# A nanobody against archaeal translation initiation factor 5A

A leucine lies exposed on a β-strand of archaeal translation initiation factor 5A, offering a hydrophobic surface among glutamines, serines and methionines. The site around it is mostly strand, and the binder that covers it here is a nanobody (VHH).

Target sequence: MGEMKEVSDLKEKQIILVEGEPCKIIKISSSMPGKHGHAKYSIETVGVFDGQKRNLSEPSDTKVEIPDVERGKAQVLSLSGESAQLMSMSDYETFEVKIPGELQGKLEEGEEVDYIQAEGRRKIERKSQK

Starting nanobody: QWQLVESGGGLVQAGGSLRLSCTASGFAVSDNVTGWYRQTAGNEREWVAFIFLPGVTRYADSVKGRFTISRDNAKNTVYLQMNSLKPEDTAVYYCATIGLFRSGSPGSDKYWGQGTPVTVSS

Predicted starting complex, target first:
């Protein structure tokens, strides 16, 4: 079960569930809607896995769910078209992911990458630093 | 049909050495990720060492500095040289290969040998 937070407690780069999808906050802004003191928050997000924009406009005390997010290292086993076959370096399970557009053509077999996992899905975030 | 056959296991005194072999048929070890797991009684298989396509090797912390994995592509064989053996290394050693896209495998399948027992006496 995920943690719940009020939108007033959210920060850029946090990951929240929006319509059931893990989304990374790219911008938060607020406005003062009058003397009652309940600011409205405008929260712009991008889906971690699908890249789609999802925006929220909610009172400060609205609660959102914080999904469980795990990060790990994996080794690239093979590459085929737009897909990579990876092996987790923690439990040696293998899985397939689509290569992010910014990494297309930039990965090599045997290379280590950082990946993110949430809601049963995985994505390469970057090449690992040595 | 992809097959792996292990050999080289046996009984050895602590401090001794063994070399395990894993010969593949139906695929080339040079086109796949091949390596070793081990299993003690009552436990799940634990990873020991892998050799990857470019020749990069990876080892479990418990065996680093003592075990060396290598590959002979002409013999289609992967070796595990085990030195400075300890009683804790007693296990059944399994060769494993991960099928890769380029080898015609249906994705992330693992292929296992039958295992070769290693006993290290104190």
């Amino acid at each position: 079960m995920g943690e719940m937070k009020e939108v007033s407690d959210l920060k850029e780069k946090q990951i929240i569930l929006v319509e059931g999808e893990p989304c990374k906050i790219i911008k938060i802004s607020s406005s003062m809607p009058g003397k009652h003191g309940h600011a409205k928050y405008s929260i712009e997000t991008v889906g971690v896995f699908d890249g789609q924009k999802r925006n929220l406009s909610e009172p400060s005390d609205t609660k959102v769910e914080i999904p469980d997010v795990e990060r790990g290292k994996a080794q690239v086993l093979s590459l085929s078209g737009e897909s990579a076959q990876l092996m987790s370096m923690s439990d040696y399970e293998t899985f397939e992911v689509k290569i992010p557009g910014e990494l297309q053509g930039k990965l090599e077999e045997g290379e280590e990458v950082d990946y993110i996992q949430a809601e049963g899905r995985r994505k390469i975030e970057r090449k690992s630093q040595k | 049909q992809w097959q792996l056959v292990e050999s080289g296991g046996g009984l050895v005194q602590a401090g001794g050495s063994l070399r395990l072999s894993c010969t593949a048929s139906g695929f080339a070890v040079s086109d796949n990720v091949t390596g070793w797991y081990r299993q003690t009684a009552g436990n799940e298989r634990e990873w020991v060492a892998f050799i990857f396509l470019p020749g990069v090797t990876r080892y479990a912390d418990s065996v680093k500095g003592r075990f060396t994995i290598s590959r002979d592509n002409a013999k289609n064989t992967v070796y595990l040289q085990m030195n400075s053996l300890k009683p804790e290394d007693t296990a059944v050693y399994y060769c494993a290969t991960i099928g890769l896209f380029r080898s015609g495998s249906p994705g992330s399948d693992k292929y296992w040998g039958q295992g070769t027992p290693v006993t290290v006496s104190s």

All structures and binding effects described here are computed predictions, not measurements. Numbering runs sequentially along each chain and follows no antibody scheme.

The leucine is target Leu77, and in the starting model it meets binder Phe52 from CDR2 and Ile98 and Leu100 from CDR3. Binder Phe50 rests on target Met87, framework Trp47 lies against target Tyr92, and the CDR3 backbone hydrogen-bonds to target Gln85 and Thr94. Each candidate makes one substitution in the template, meaning the best design so far, and is compared with it.

## CDR3 on the strands and the flank of CDR2

With Phe101→Thr in the binder's CDR3, predicted affinity falls. Phe101 spreads across target Ser78, Ser80, Ser83, Ala84, Gln85 and Glu96, and its backbone hydrogen-bonds to Gln85. Threonine is probably too small to cover that surface, although this candidate cannot be placed reliably enough to read its contacts. The template keeps phenylalanine.

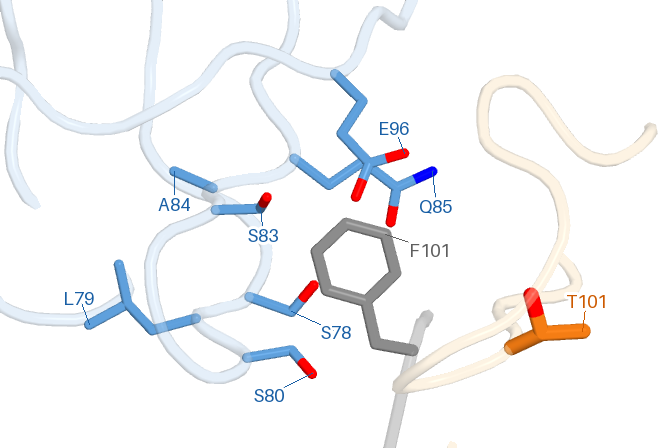
Phe101→Thr, with the old side chain in gray, the new one in orange, and target residues including Ser78, Ser80, Gln85 and Glu96 in blue. The close-ups each come from a single predicted structure, whose polar contacts are dashed; some don't hold up in repeat predictions, and the text doesn't count them.

Arg58→Leu, in CDR2, leaves predicted affinity about level. The arginine only grazes target Gln75, whereas leucine settles against Gln75 and Met89. Elsewhere, contacts are traded: binder Lys110, for example, gains a salt bridge to target Glu93 but loses its bond to the Tyr92 backbone, and binder Ile98 leaves target Leu77. Gains and losses may cancel, and arginine stays.

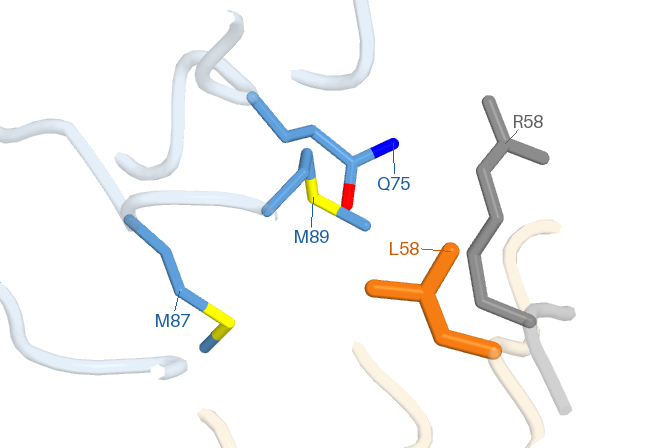
Arg58→Leu beside target Gln75, Met87 and Met89.

The CDR3 substitution Ile98→Leu gives a poorer predicted binder and is set aside. Isoleucine spans target Leu77 and Thr94, while the leucine candidate has no dependable modelled position on the target. Since these side chains are isomers, the difference plausibly lies in where they branch.

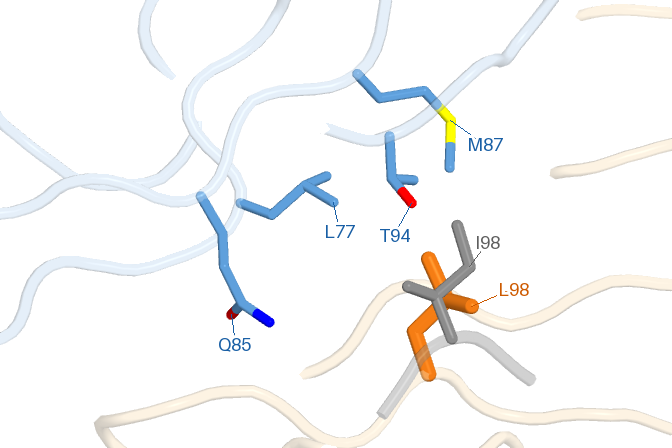
Ile98→Leu with target Leu77, Gln85, Met87 and Thr94.

Further along CDR3, Ser108→Thr makes no appreciable difference to the modelled interaction. The serine's backbone hydrogen-bonds to target Thr94, and threonine holds no consistent contact with the target. That bond appears dispensable, and the template is unchanged.

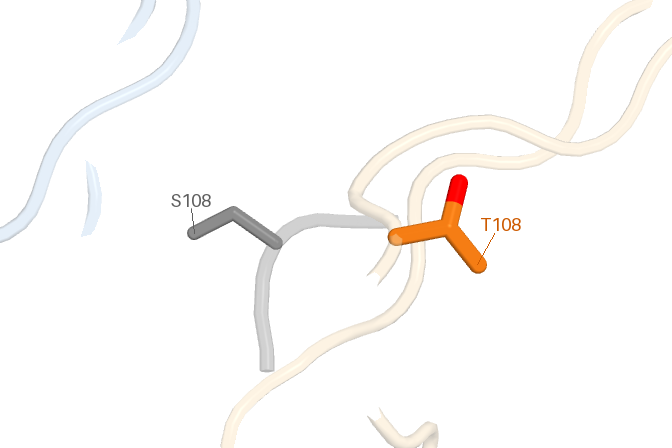
Ser108→Thr, with the old binder superimposed on the new pose and no target residue near enough to draw.

## CDR2 and the loop at target Glu109

Pro54→Ser, in CDR2, is expected to enhance affinity greatly. Proline scarcely reaches target Glu109, but serine hydrogen-bonds to it through both backbone and side chain. Binder Trp47 also gains contact with target Gln75, and binder Phe50 with target Leu77. Proline has neither a backbone NH nor a hydroxyl, so serine probably helps by supplying donors that suit a glutamate, and perhaps by relaxing the loop. This candidate becomes the template.

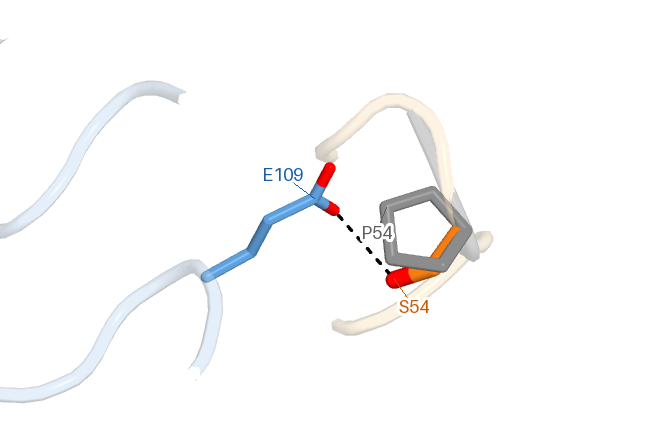
Pro54→Ser near target Glu109, with the old binder superimposed on the new pose.

The candidate carrying Phe52→Leu in CDR2 is predicted to bind about as well as this template. The ring now touches target Gln75, Leu77, Glu109 and Gly110, of which leucine retains Leu77 and Glu109. Binder Arg58 picks up Gln75, while binder Phe101 gains target Ser83 and loses its backbone bond to Gln85. A sizeable aliphatic group seems sufficient here, though Phe52 is retained.

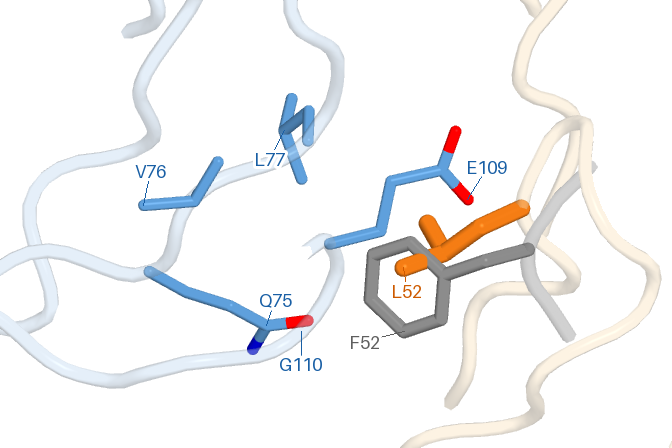
Phe52→Leu among target Gln75, Val76, Leu77, Glu109 and Gly110.

At the neighbouring binder position, Leu53→Phe leaves predicted affinity essentially unchanged. Leucine bonds to target Glu109 through its backbone, and phenylalanine merely brushes that residue. The larger ring apparently finds little to cover, and it is not carried forward.

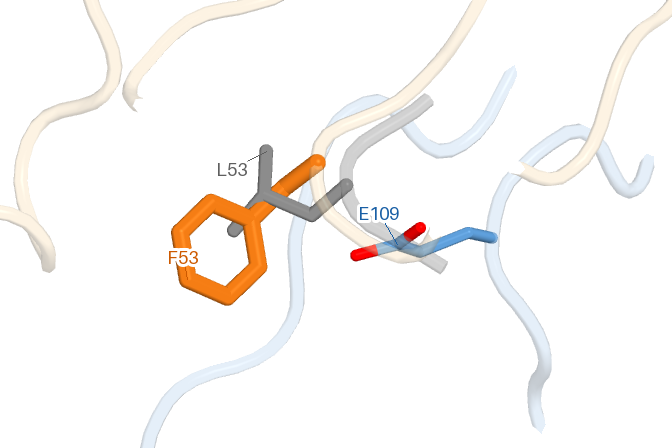
Leu53→Phe next to target Glu109.

## Around target Gln85 and Leu77

Predicted affinity rises with Gly99→Glu in CDR3. Glycine makes a backbone hydrogen bond to target Gln85, which glutamate only skims, so the residue's own contacts do not explain the gain. Binder Phe101, however, adds packing against target Ser78, Leu79 and Ser83. Replacing a flexible glycine may favor a loop shape that seats this ring more fully. Glu99 joins Ser54 in the template.

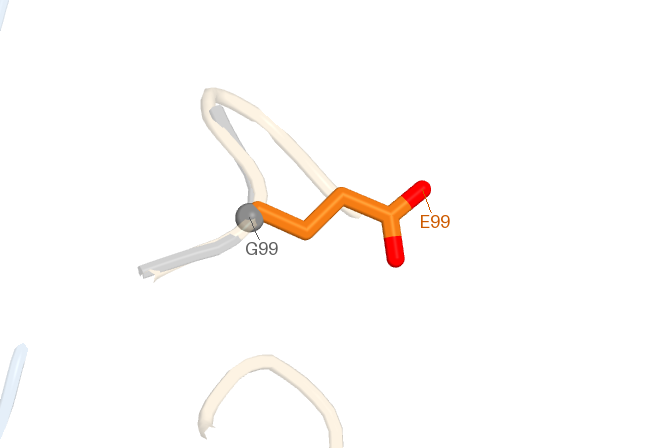
Gly99→Glu, with no target residue close enough to be shown.

The modelled interaction gets weaker with Phe50→Val in CDR2. Phenylalanine lies across target Leu77 and Met87, whereas valine makes only a glancing contact with Gln75. Binder Phe52 also loses its hold on target Gln75. Valine is hydrophobic but presumably too short to reach the leucine and methionine, so the ring stays.

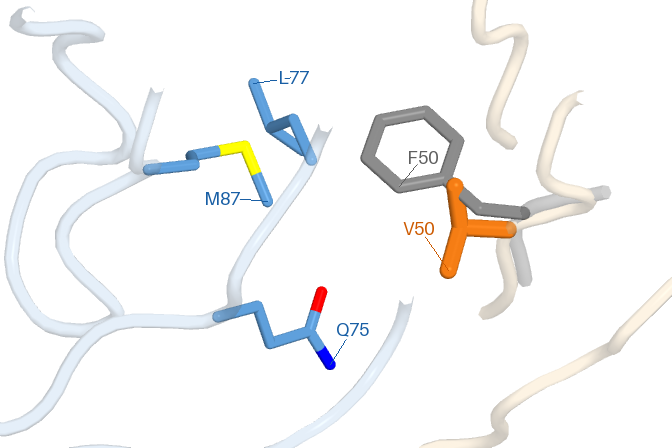
Phe50→Val with target Gln75, Leu77 and Met87.

Ile98→Leu, now made in the template containing Ser54 and Glu99, is expected to reduce affinity. Leucine keeps isoleucine's contact with target Leu77 but gives up Thr94, and binder Trp47 loses a backbone hydrogen bond to target Tyr92. This supports the inference that shape matters at this CDR3 position even when volume is conserved.

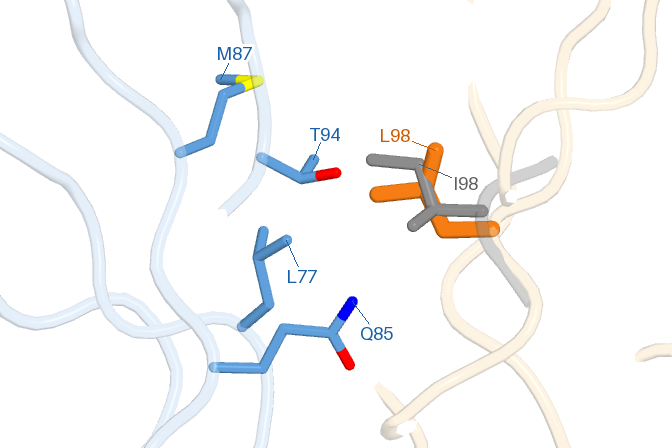
Ile98→Leu in the updated template, beside target Leu77, Gln85, Met87 and Thr94.

An aromatic side chain at the same position, Ile98→Phe, yields a candidate predicted to bind worse. Like isoleucine, the ring touches target Leu77 and Thr94, but binder Trp47 no longer meets target Met87. Reaching the same partners is evidently not enough, and the extra bulk may disturb nearby packing. Isoleucine remains.

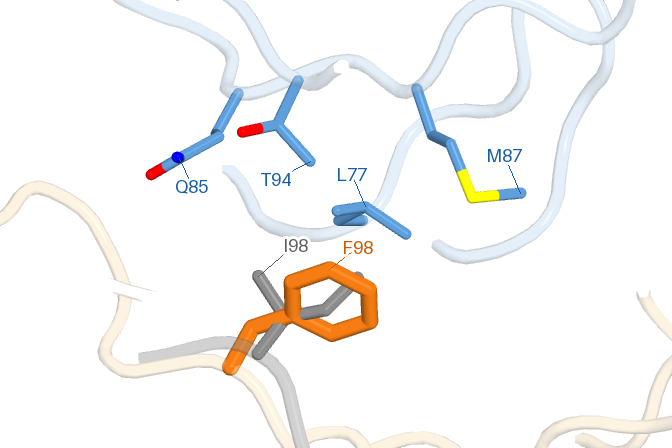
Ile98→Phe facing target Leu77, Gln85, Met87 and Thr94.

## Target Gly110 and Thr94

When Arg58→Leu is made in the present template, predicted affinity falls sharply. This CDR2 arginine now lies against target Gly110 and hydrogen-bonds to its backbone. Leucine touches Gln75 and Gly110, but its side chain cannot donate a hydrogen bond. Binder Trp47 also loses its backbone bond to target Tyr92, and binder Phe52 parts from target Gln75. The same substitution is neutral in the starting design, probably because arginine has no such role there. Arg58 is kept.

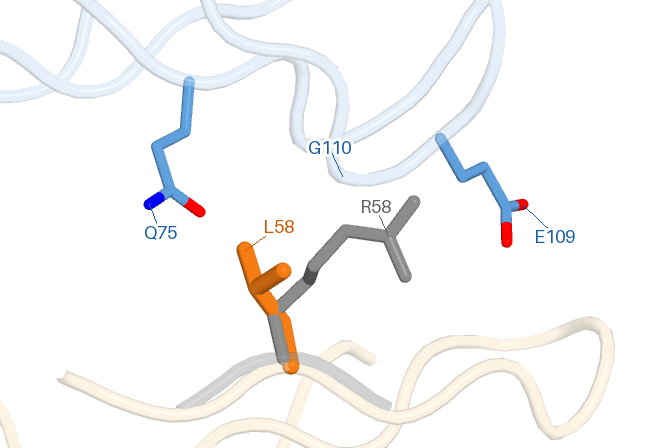
Arg58→Leu with target Gln75, Glu109 and Gly110.

Back in CDR3, Ile98→Pro makes a poorer predicted binder and is not adopted. Proline retains target Leu77 but not Thr94. Although binder Pro106 gains contact with target Glu93, binder Leu100 and Phe101 both lose target Ser78, and Phe101 loses Leu79 too. Proline's constrained backbone may pull the following residues away from the strand.

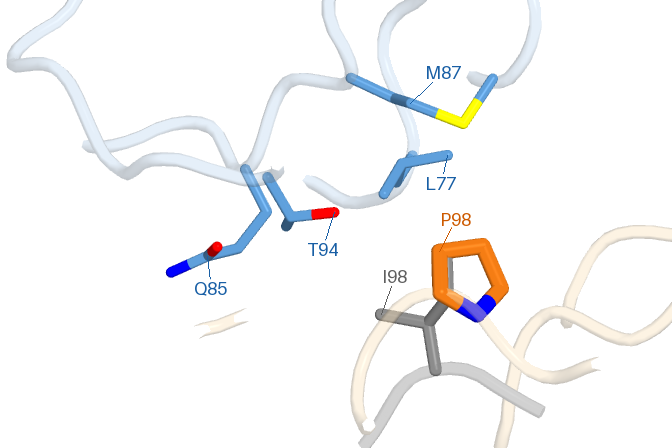
Ile98→Pro near target Leu77, Gln85, Met87 and Thr94.

Asp109→Lys reverses a charge in the binder's CDR3, and the modelled interaction weakens. Aspartate hydrogen-bonds to target Gln85 and Thr94, while lysine finds no lasting partner. New bonds to Gln85 from binder Ser108 and the Glu99 backbone do not make up the difference. A short, acidic acceptor probably fits this polar spot better than a long, positive donor, and aspartate stays.

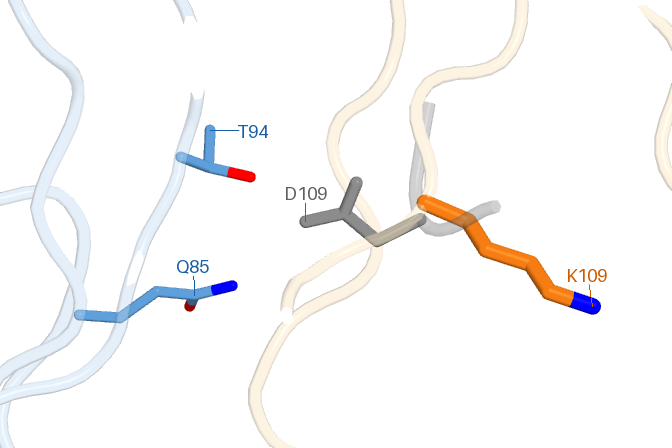
Asp109→Lys beside target Gln85 and Thr94.

## Along the strand from target Gln75 to Ser78

Predicted affinity holds roughly steady with Leu100→Ser in CDR3. Leucine leans on target Ser78, and serine only grazes Ser78 and Gln85. The backbone of binder Glu99 gains a bond to Gln85 as that of Phe101 loses it, and binder Asp109 loses its bonds to target Gln85 and Thr94. Their loss is tolerated here, which suggests that the cost of Asp109→Lys involves charge or size as well. The template keeps leucine.

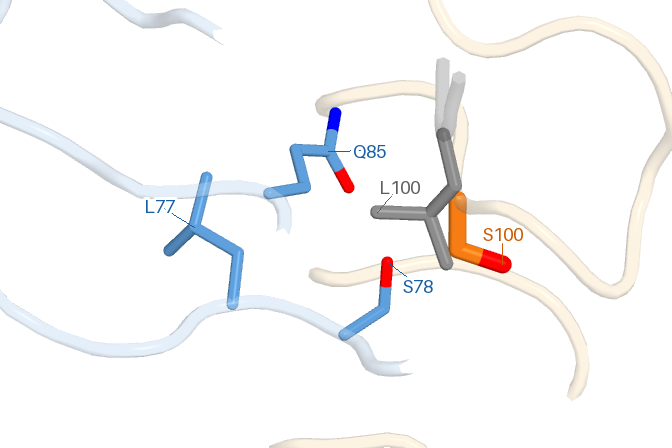
Leu100→Ser with target Leu77, Ser78 and Gln85.

With Phe52→Pro in CDR2, the candidate is predicted to bind far worse. Of the ring's partners, target Gln75, Leu77, Glu109 and Gly110, proline keeps only Glu109, and the nanobody shifts on the target. Framework Tyr37 moves from target Tyr92 to Gln75, Met87 and Met89, while binder Trp47 loses those methionines. Since leucine is tolerated at position 52, the likely causes are the lost cover over Leu77 and proline's backbone restraint.

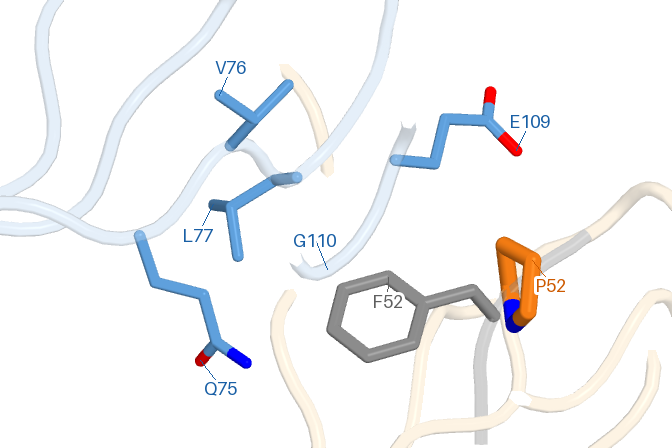
Phe52→Pro among target Gln75, Val76, Leu77, Glu109 and Gly110.

## The whole interface

The best design overall carries Pro54→Ser and Gly99→Glu. It is a far better predicted binder than the starting nanobody, and its interface is modelled with moderate confidence.

Final nanobody: QWQLVESGGGLVQAGGSLRLSCTASGFAVSDNVTGWYRQTAGNEREWVAFIFLSGVTRYADSVKGRFTISRDNAKNTVYLQMNSLKPEDTAVYYCATIELFRSGSPGSDKYWGQGTPVTVSS

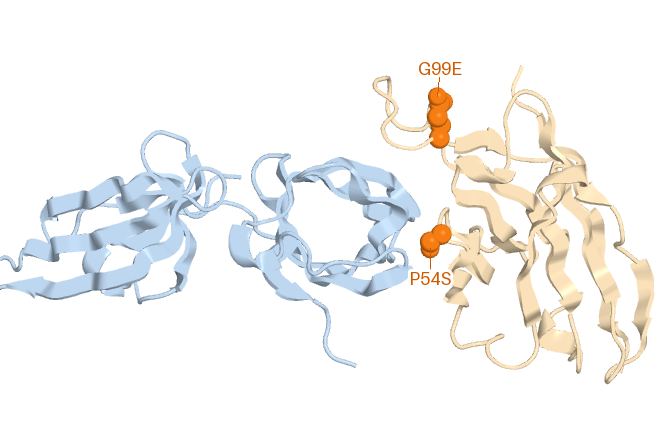
The final complex, with the target in pale blue, the binder in pale orange, and the side chains from Pro54→Ser and Gly99→Glu as orange spheres.

The predictions favor well-fitted hydrophobic cover over target Leu77 and Met87. In the binder, that means phenylalanine over valine at 50, phenylalanine or leucine at 52, and isoleucine over leucine, phenylalanine or proline at 98. A broad ring at 101 suits the strand surface around target Ser78 and Gln85. Framework Tyr37 and Trp47 cover target Tyr92, though no candidate varies them.

Around this centre, the predictions favor specific polar residues: a small donor at binder 54 for target Glu109, arginine at 58 for the backbone of target Gly110, and aspartate at 109 beside target Gln85 and Thr94. Glutamate is preferred to glycine at binder 99, perhaps through loop shape, while positions 53, 100 and 108 tolerate the substitutions tried. The changes to avoid, on these predictions, are proline at 52, 54 or 98, small side chains at 50 or 101, lysine at 109, and a nonpolar replacement for Arg58 once it reaches the target's backbone.